# Mutational analysis of a minibinder against a Clostridiaceae peptidase domain

The target was the peptidase S24/S26A/S26B/S26C domain-containing protein from Clostridiaceae bacterium.

Target sequence: MTYKRIVSCKDLFPLVEELLRQNLRVKFTVSGNSMLPFIRHNKDKVLLGTFCKVKLGDIVLFRICNKYILHRIYKVRGGTVYTIGDACLYSDGSVPVCDVIGRVERIYRGDLSIDCNNVVWCLVFTMWRKLRIFRRQLLYLYTLVARIRRRIIKGV

Starting minibinder: MAEISFSVSAADAKILIEALEEFLRRERRRSKKSESYKFIKELLKQVKKLLKKGKDNINFTFFYEKDD

The two are predicted to dock like this:
């Protein structure tokens, strides 16, 4: 049984905030390329949940300048977090924890379901963060492999 | 167009109804004849309607465009 409707971001995300406040989970398709290689534009989905505390490495939805952004925490200081997209070279700057709306519990990358608390995936995410200085090169390699893979699949 | 979806059990539907009613009270105090108020009011109506039908789960899917 499914209710379907087209809505604006301005109307939708306050509802998402309220649903998370009530400890309900929200699944959504991610828009944008800023979380490559782990989350693909308009293909992959995330399960967004509430949180008591955020920690280093968490993927969070937060509000900044009337925008809603889904990025990863790379530093935590008191009531403030610092975020960056996995495909971004530059930080978003500081975000007060009170502007963090939710934390990603699971990534649905095609048929692959990634538990963000899984130890192996936490290690992968940690390595990605620590290799930030090489991010331009790693993203170029990812893009090249993805293009080759698409040509092989379509060439069949 | 991006998609957001969530599912609510019949057991959790009362929690959702209370949440939506509180959201409407807050939105009304902001003195808006807003699209947000209208949207939540319609959603509340649909949740109550679907709960009355005795469904085990209520699924909601929203499509949005970032141009808004």
């Amino acid at each position: 049984m499914t209710y379907k409707r087209i809505v604006s971001c301005k109307d939708l995300f306050p509802l998402v905030e309220e649903l998370l406040r009530q400890n309900l989970r929200v699944k959504f398709t991610v828009s944008g390329n800023s979380m490559l290689p782990f989350i693909r534009h308009n293909k992959d989905k995330v399960l967004l949940g509430t949180f008591c505390k955020v920690k280093l490495g968490d993927i969070v939805l937060f509000r900044i300048c009337n925008k809603y952004i889904l990025h990863r925490i790379y530093k935590v200081r008191g009531g403030t977090v610092y975020t960056i997209g996995d495909a971004c070279l530059y930080s978003d700057g500081s975000v007060p924890v009170c502007d963090v709306i939710g934390r990603v519990e699971r990534i649905y990358r095609g048929d692959l379901s990634i538990d963000c608390n899984n130890v192996v995936w936490c290690l992968v995410f940690t390595m990605w963060r620590k290799l930030r200085i090489f991010r331009r090169q790693l993203l170029y390699l990812y893009t090249l492999v993805a293009r080759i893979r698409r040509r092989i699949i379509k060439g069949v | 167009m991006a998609e957001i979806s969530f599912s609510v059990s019949a057991a959790d539907a009362k929690i959702l109804i209370e949440a939506l009613e509180e959201f409407l009270r807050r939105e009304r105090r902001r003195s808006k004849k807003s699209e947000s108020y209208k949207f939540i009011k319609e959603l509340l109506k649909q949740v109550k309607k679907l709960l009355k039908k005795g469904k085990d789960n209520i699924n909601f899917t929203f499509f949005y465009e970032k141009d808004d």

All structures and outcomes come from structure prediction rather than measurement, and real binding may differ.

(1) The binder mutations F23Y, E35S and L50M were together predicted to improve binding and gave the first new working design. In the second helix, M50 kept leucine's contact with target M1 and also reached Y3. S35 hydrogen-bonded to target D11, replacing an acid beside an acid, although binder S36 lost its side-chain bond there. In the first helix, Y23 lost contact with target E18.

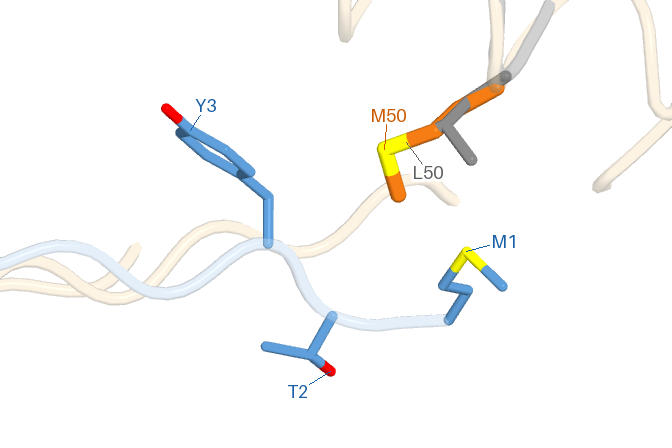
L50M beside target M1, T2 and Y3, with the old side chain gray, the new one orange and target residues blue. These views use one predicted model apiece and draw its polar contacts as dashes; a bond that most other predictions lack is treated as absent in the text.

(2) S5T, N59T and T61I were superior by the score and were carried forward. All lay on the binder's strands, which pair with target strands through backbone hydrogen bonds. T5 kept its bond to target K27, and T59 bonded to target M1 as well as Y3. I61 added side-chain contact with target T2 and K4, plausibly covering their nonpolar portions better than threonine had.

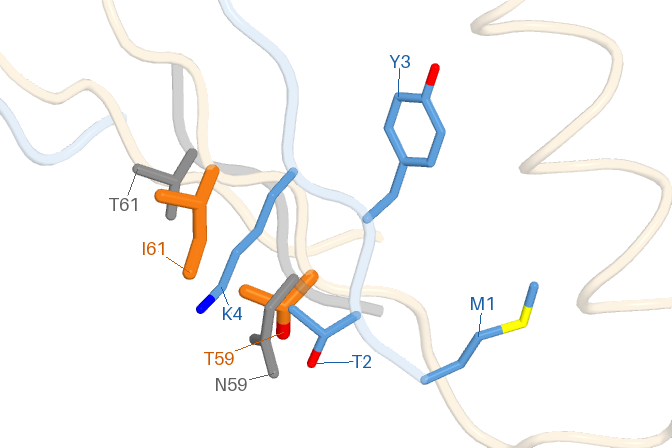
T61I and N59T with target M1, T2, Y3 and K4.

(3) F39M, K55L and N57G were expected to reduce affinity and were dropped. M39, in the second helix, touched the same target residues as phenylalanine (V7, D11, L12 and L15). L55 stayed against target M1, and G57 gained a backbone bond to it. Binder F6 lost target L15, but the contacts offered no clear cause.

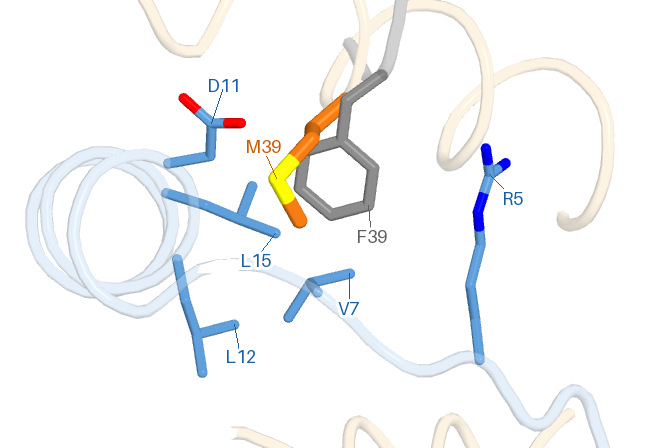
F39M with target R5, V7, D11, L12 and L15.

(4) With I4L alone, the modelled interface improved, and the mutation was kept. This first-strand side chain still lay against target L12 and F28 but exchanged F13 for V26. Leucine branches farther from the backbone than isoleucine, a shape that may suit this hydrophobic patch better.

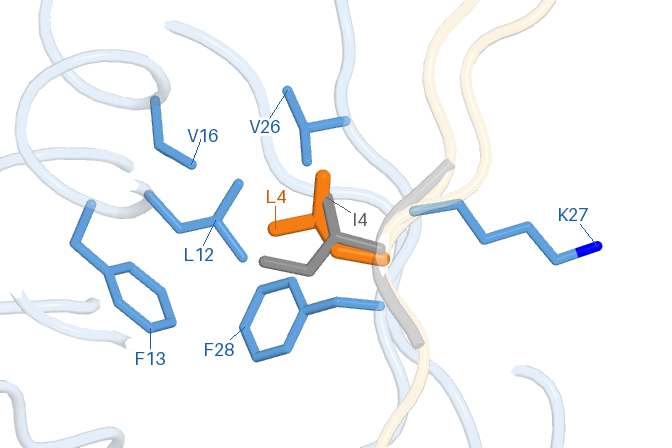
I4L with target L12, F13, V16, V26 and F28.

(5) F39M, I58A and D67E were predicted to be harmless but brought no gain, so the working design stood. M39 lost target L12, the smaller A58 still touched target M1, and E67, near the binder's end, had no lasting partner. New contacts, such as binder L4 with target V16, may have offset the losses.

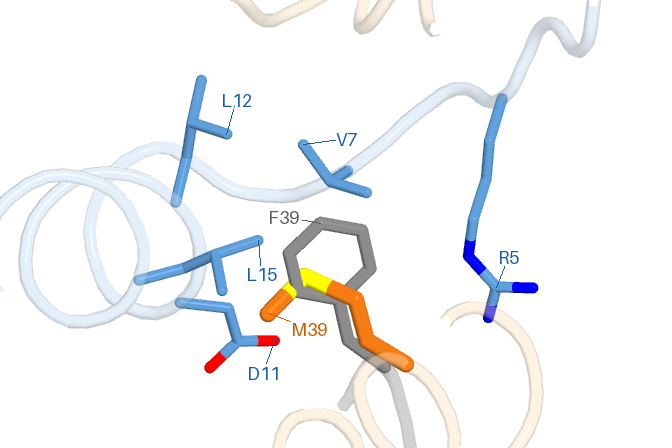
F39M beside target V7, D11, L12 and L15.

(6) F39Y, N57V and F62D were predicted to be very harmful and were discarded. The binder could not be placed reliably, so new contacts were unknown. F62, on the second strand, had rested against target Y3, R5, V7 and L12. A charge in that largely nonpolar site was a plausible cause, though the other mutations may have contributed.

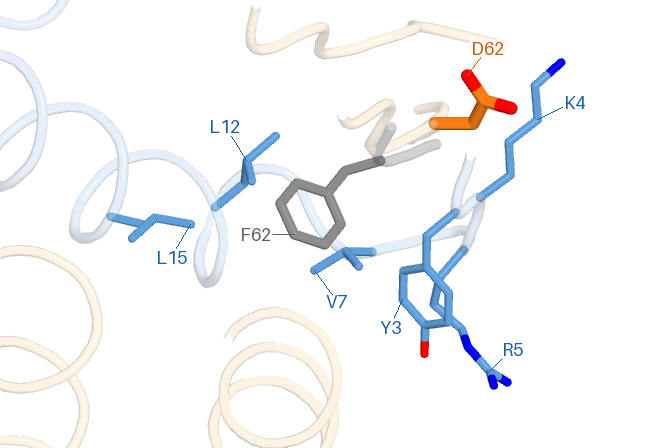
F62D with target Y3, R5, V7 and L12.

(7) F62V by itself was predicted to bind far worse and was rejected. Valine retained target L12 but lost Y3, R5 and V7. Being hydrophobic was apparently not enough here, as the side chain also needed length to fill the site.

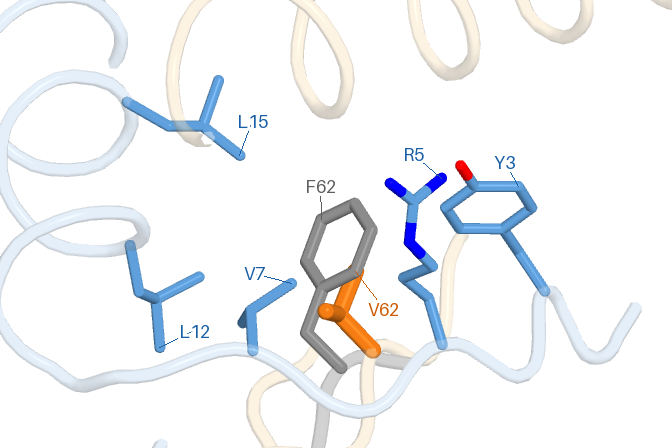
F62V with target Y3, R5, V7 and L12.

(8) Q46E and I61T were inferior by the score and were not retained. E46, in the second helix, touched target Y3 as glutamine had. T61 kept the backbone bonds to target Y3 and R5 but gave up T2 and K4. This mirrored round 2 and suggested a benefit from isoleucine, although neither round isolated it.

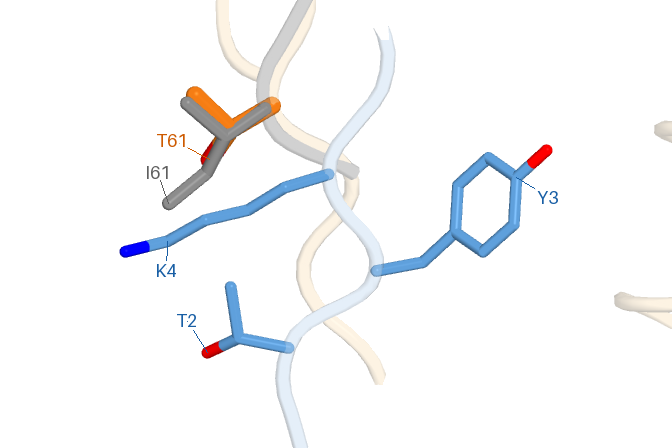
I61T with target T2, Y3 and K4.

(9) The modelled interface deteriorated with L16M, R26Y and F63Y, which were set aside. In the first helix, M16 held target L19 but lost L24, while Y26 removed a like-charge approach to target R21 without finding a partner. On the second strand, Y63 kept its backbone bonds and target I6 but lost K4. The lost packing may have outweighed any relief of repulsion.

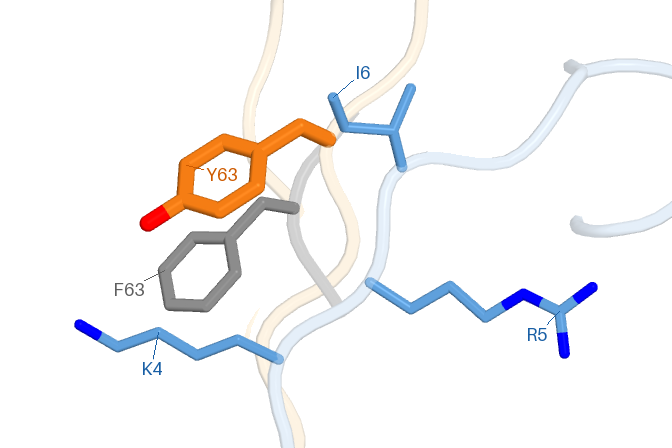
F63Y with target K4, R5 and I6.

(10) L16W, L43Y and N57Y were expected to reduce affinity sharply and were abandoned. No dependable binding arrangement emerged. Binder L16 had fitted against target L19 and L24, and binder L43 against target L15. Bulky rings may have crowded these sites, but no single mutation could be blamed.

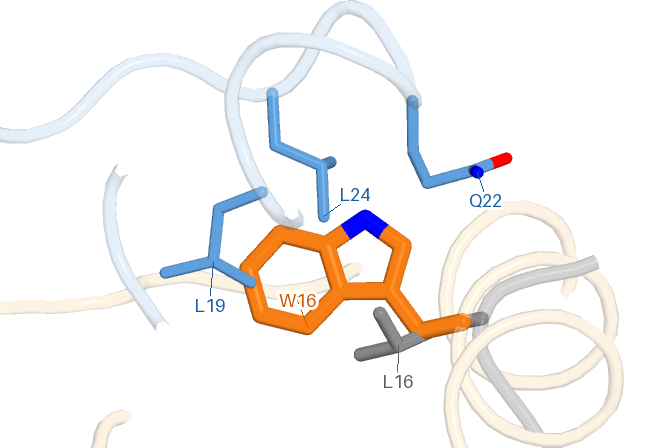
L16W, laid onto the earlier design's pose, with target L19, Q22 and L24.

(11) E3V, T59L and F62Q were far inferior by the score and were dropped. The binder's placement was again uncertain. Valine could not form the salt bridge that binder E3 had made with target K45, leucine favors strands less than threonine, and glutamine brought a polar amide to the nonpolar site of F62. Any of these could have mattered.

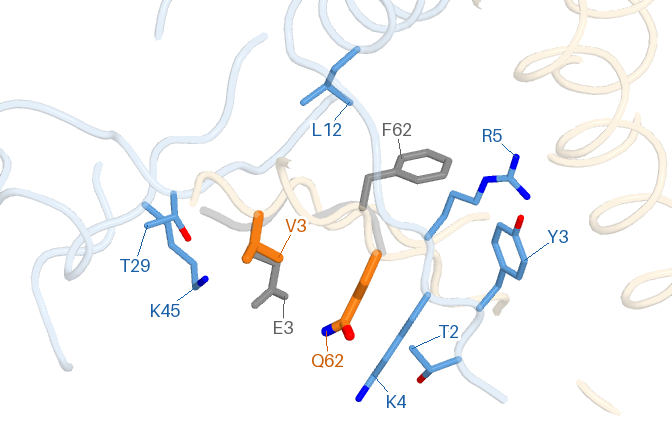
F62Q and E3V with target Y3, R5, L12, T29 and K45.

(12) S35D and F62M left predicted binding about the same and were not adopted. D35 replaced the hydrogen bond to target D11 with neighboring negative charges. M62 lost target Y3 and R5 but, unlike valine, reached V7 as well as L12, which might explain why it was tolerated.

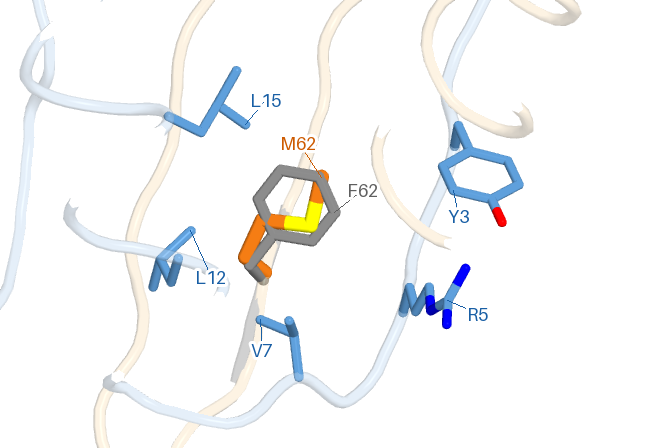
F62M with target Y3, R5, V7 and L12.

(13) The variant with F39M, N57S and F62M was predicted to bind worse, leaving the working design unchanged. M39 lost target L12, M62 lost target Y3 and R5, and S57 only grazed target M1. Both phenylalanines had touched target V7 and L12, so removing the rings together may have left that surface poorly covered.

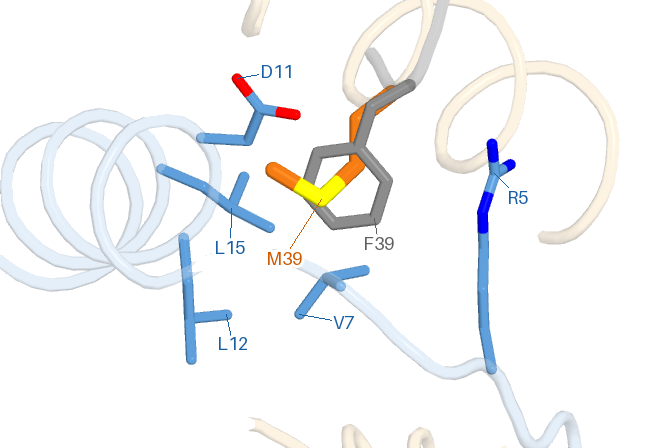
F39M near target R5, V7, D11, L12 and L15.

(14) I15G and R30K, both in the first helix, were predicted to be helpful and entered the working design. Position 15 merely brushed target Q22 before and after, and position 30 had no stable partner. Binder L4 regained target F13, but the mutated residues' own contacts did not explain the gain.

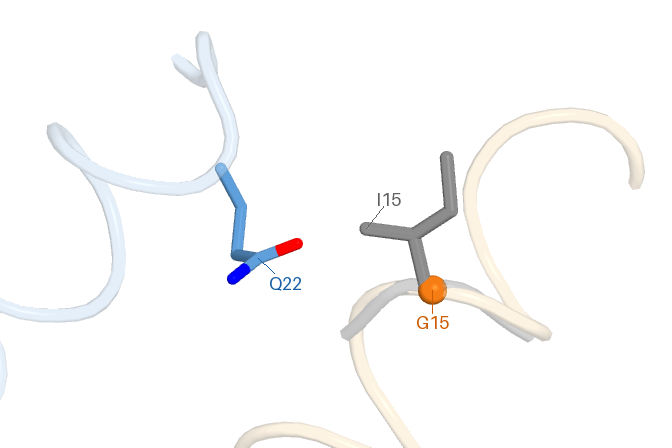
I15G beside target Q22.

(15) With G15D, Q46A and I58P, the modelled interface deteriorated greatly, and they were rejected. D15 remained marginal to target Q22 and A46 still touched target Y3, but P58 largely lost target M1. Proline lacks a backbone amide hydrogen and may have distorted the second strand. Binder E42 also traded a hydrogen bond to target Y3 for a salt bridge with R5.

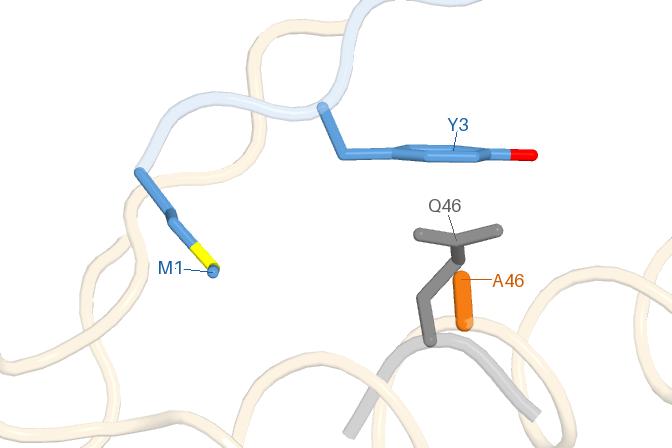
Q46A with target M1 and Y3.

(16) E3N, K49E and F63D were expected to reduce affinity and were not kept. N3 made a hydrogen bond to target K45 in place of the salt bridge, and E49, in the second helix, lost target M1. D63 preserved the backbone bonds but lost target K4 and I6, suggesting that strand pairing benefited from side-chain cover.

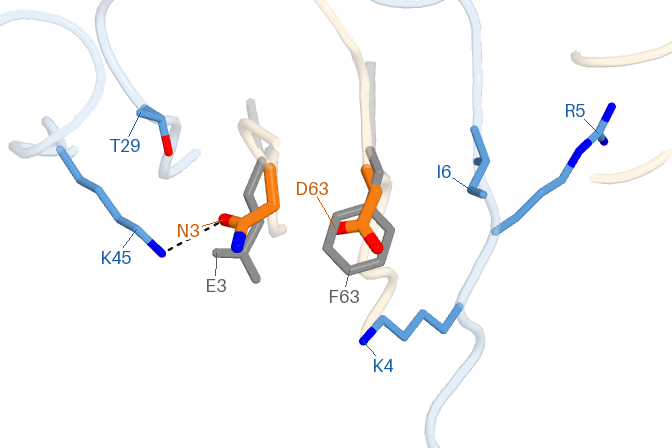
F63D and E3N with target K4, R5, I6, T29 and K45.

(17) A2L and F62M were expected to enhance affinity and were adopted. On the first strand, alanine had scarcely reached target T29, whereas L2 lay against target S31. M62 again held target V7 and L12, and binder F39 picked up target R5, which position 62 had released. The added reach of L2 may have helped, but it was never tested alone.

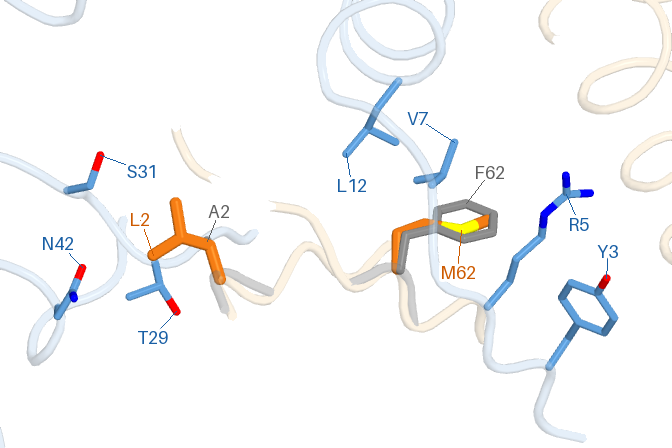
F62M and A2L with target V7, L12, T29 and S31.

(18) E3S, T5Q and Y64L were predicted to bind far worse and were discarded. S3 hydrogen-bonded to target T29 but lost the K45 salt bridge, while Q5 kept the backbone bond to target K27. At the end of the second strand, L64 retained target C9 and L12 but lost F13. Losing both the charge pair and the aromatic contact was a plausible explanation.

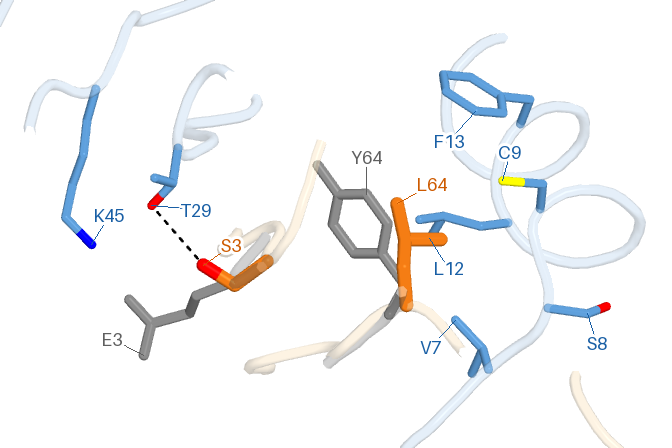
Y64L and E3S with target C9, L12, F13, T29 and K45.

The best design came from round 17 and was far superior to the start by the score, with a confidently predicted interface. It carried A2L, I4L, S5T, I15G, F23Y, R30K, E35S, L50M, N59T, T61I and F62M.

Final minibinder: MLELTFSVSAADAKGLIEALEEYLRRERRKSKKSSSYKFIKELLKQVKKMLKKGKDNITFIMFYEKDD

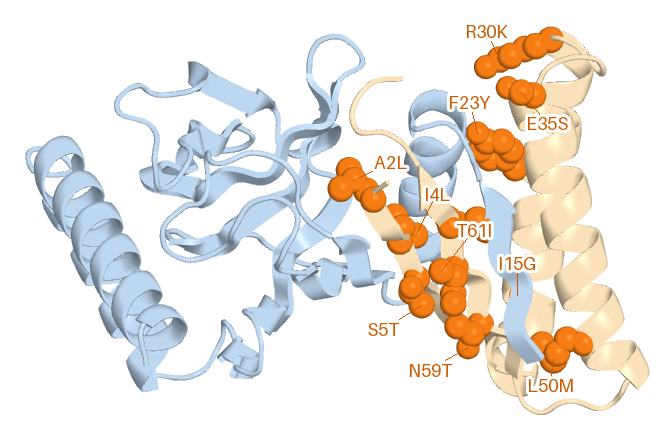
The final complex, with the target pale blue, the binder pale orange and side chains that differ from the start as orange spheres.

Overall, the predictions favored a binder that paired one strand with target K27 and T29 and another with target M1, Y3, R5 and V7, and covered the hydrophobic surface between them. The clearest preferences were for leucine at binder position 4, facing target L12, V26 and F28, and a long nonpolar residue at 62, phenylalanine or methionine, reaching target V7 and L12.

Evidence from combined mutations also favored binder F39 over target V7 and L15, leucines at 16 and 43 against the target helix, I61 and F63 along the target's first strand, and Y64 against target F13. At the polar edges, the preferred designs had glutamate at 3 opposite target K45 and serine at 35 beside target D11. The predictions argued against short or polar residues at 62 and, less directly, against bulky rings at 16 and 43, proline at 58, aspartate at 63 and loss of the negative charge at 3.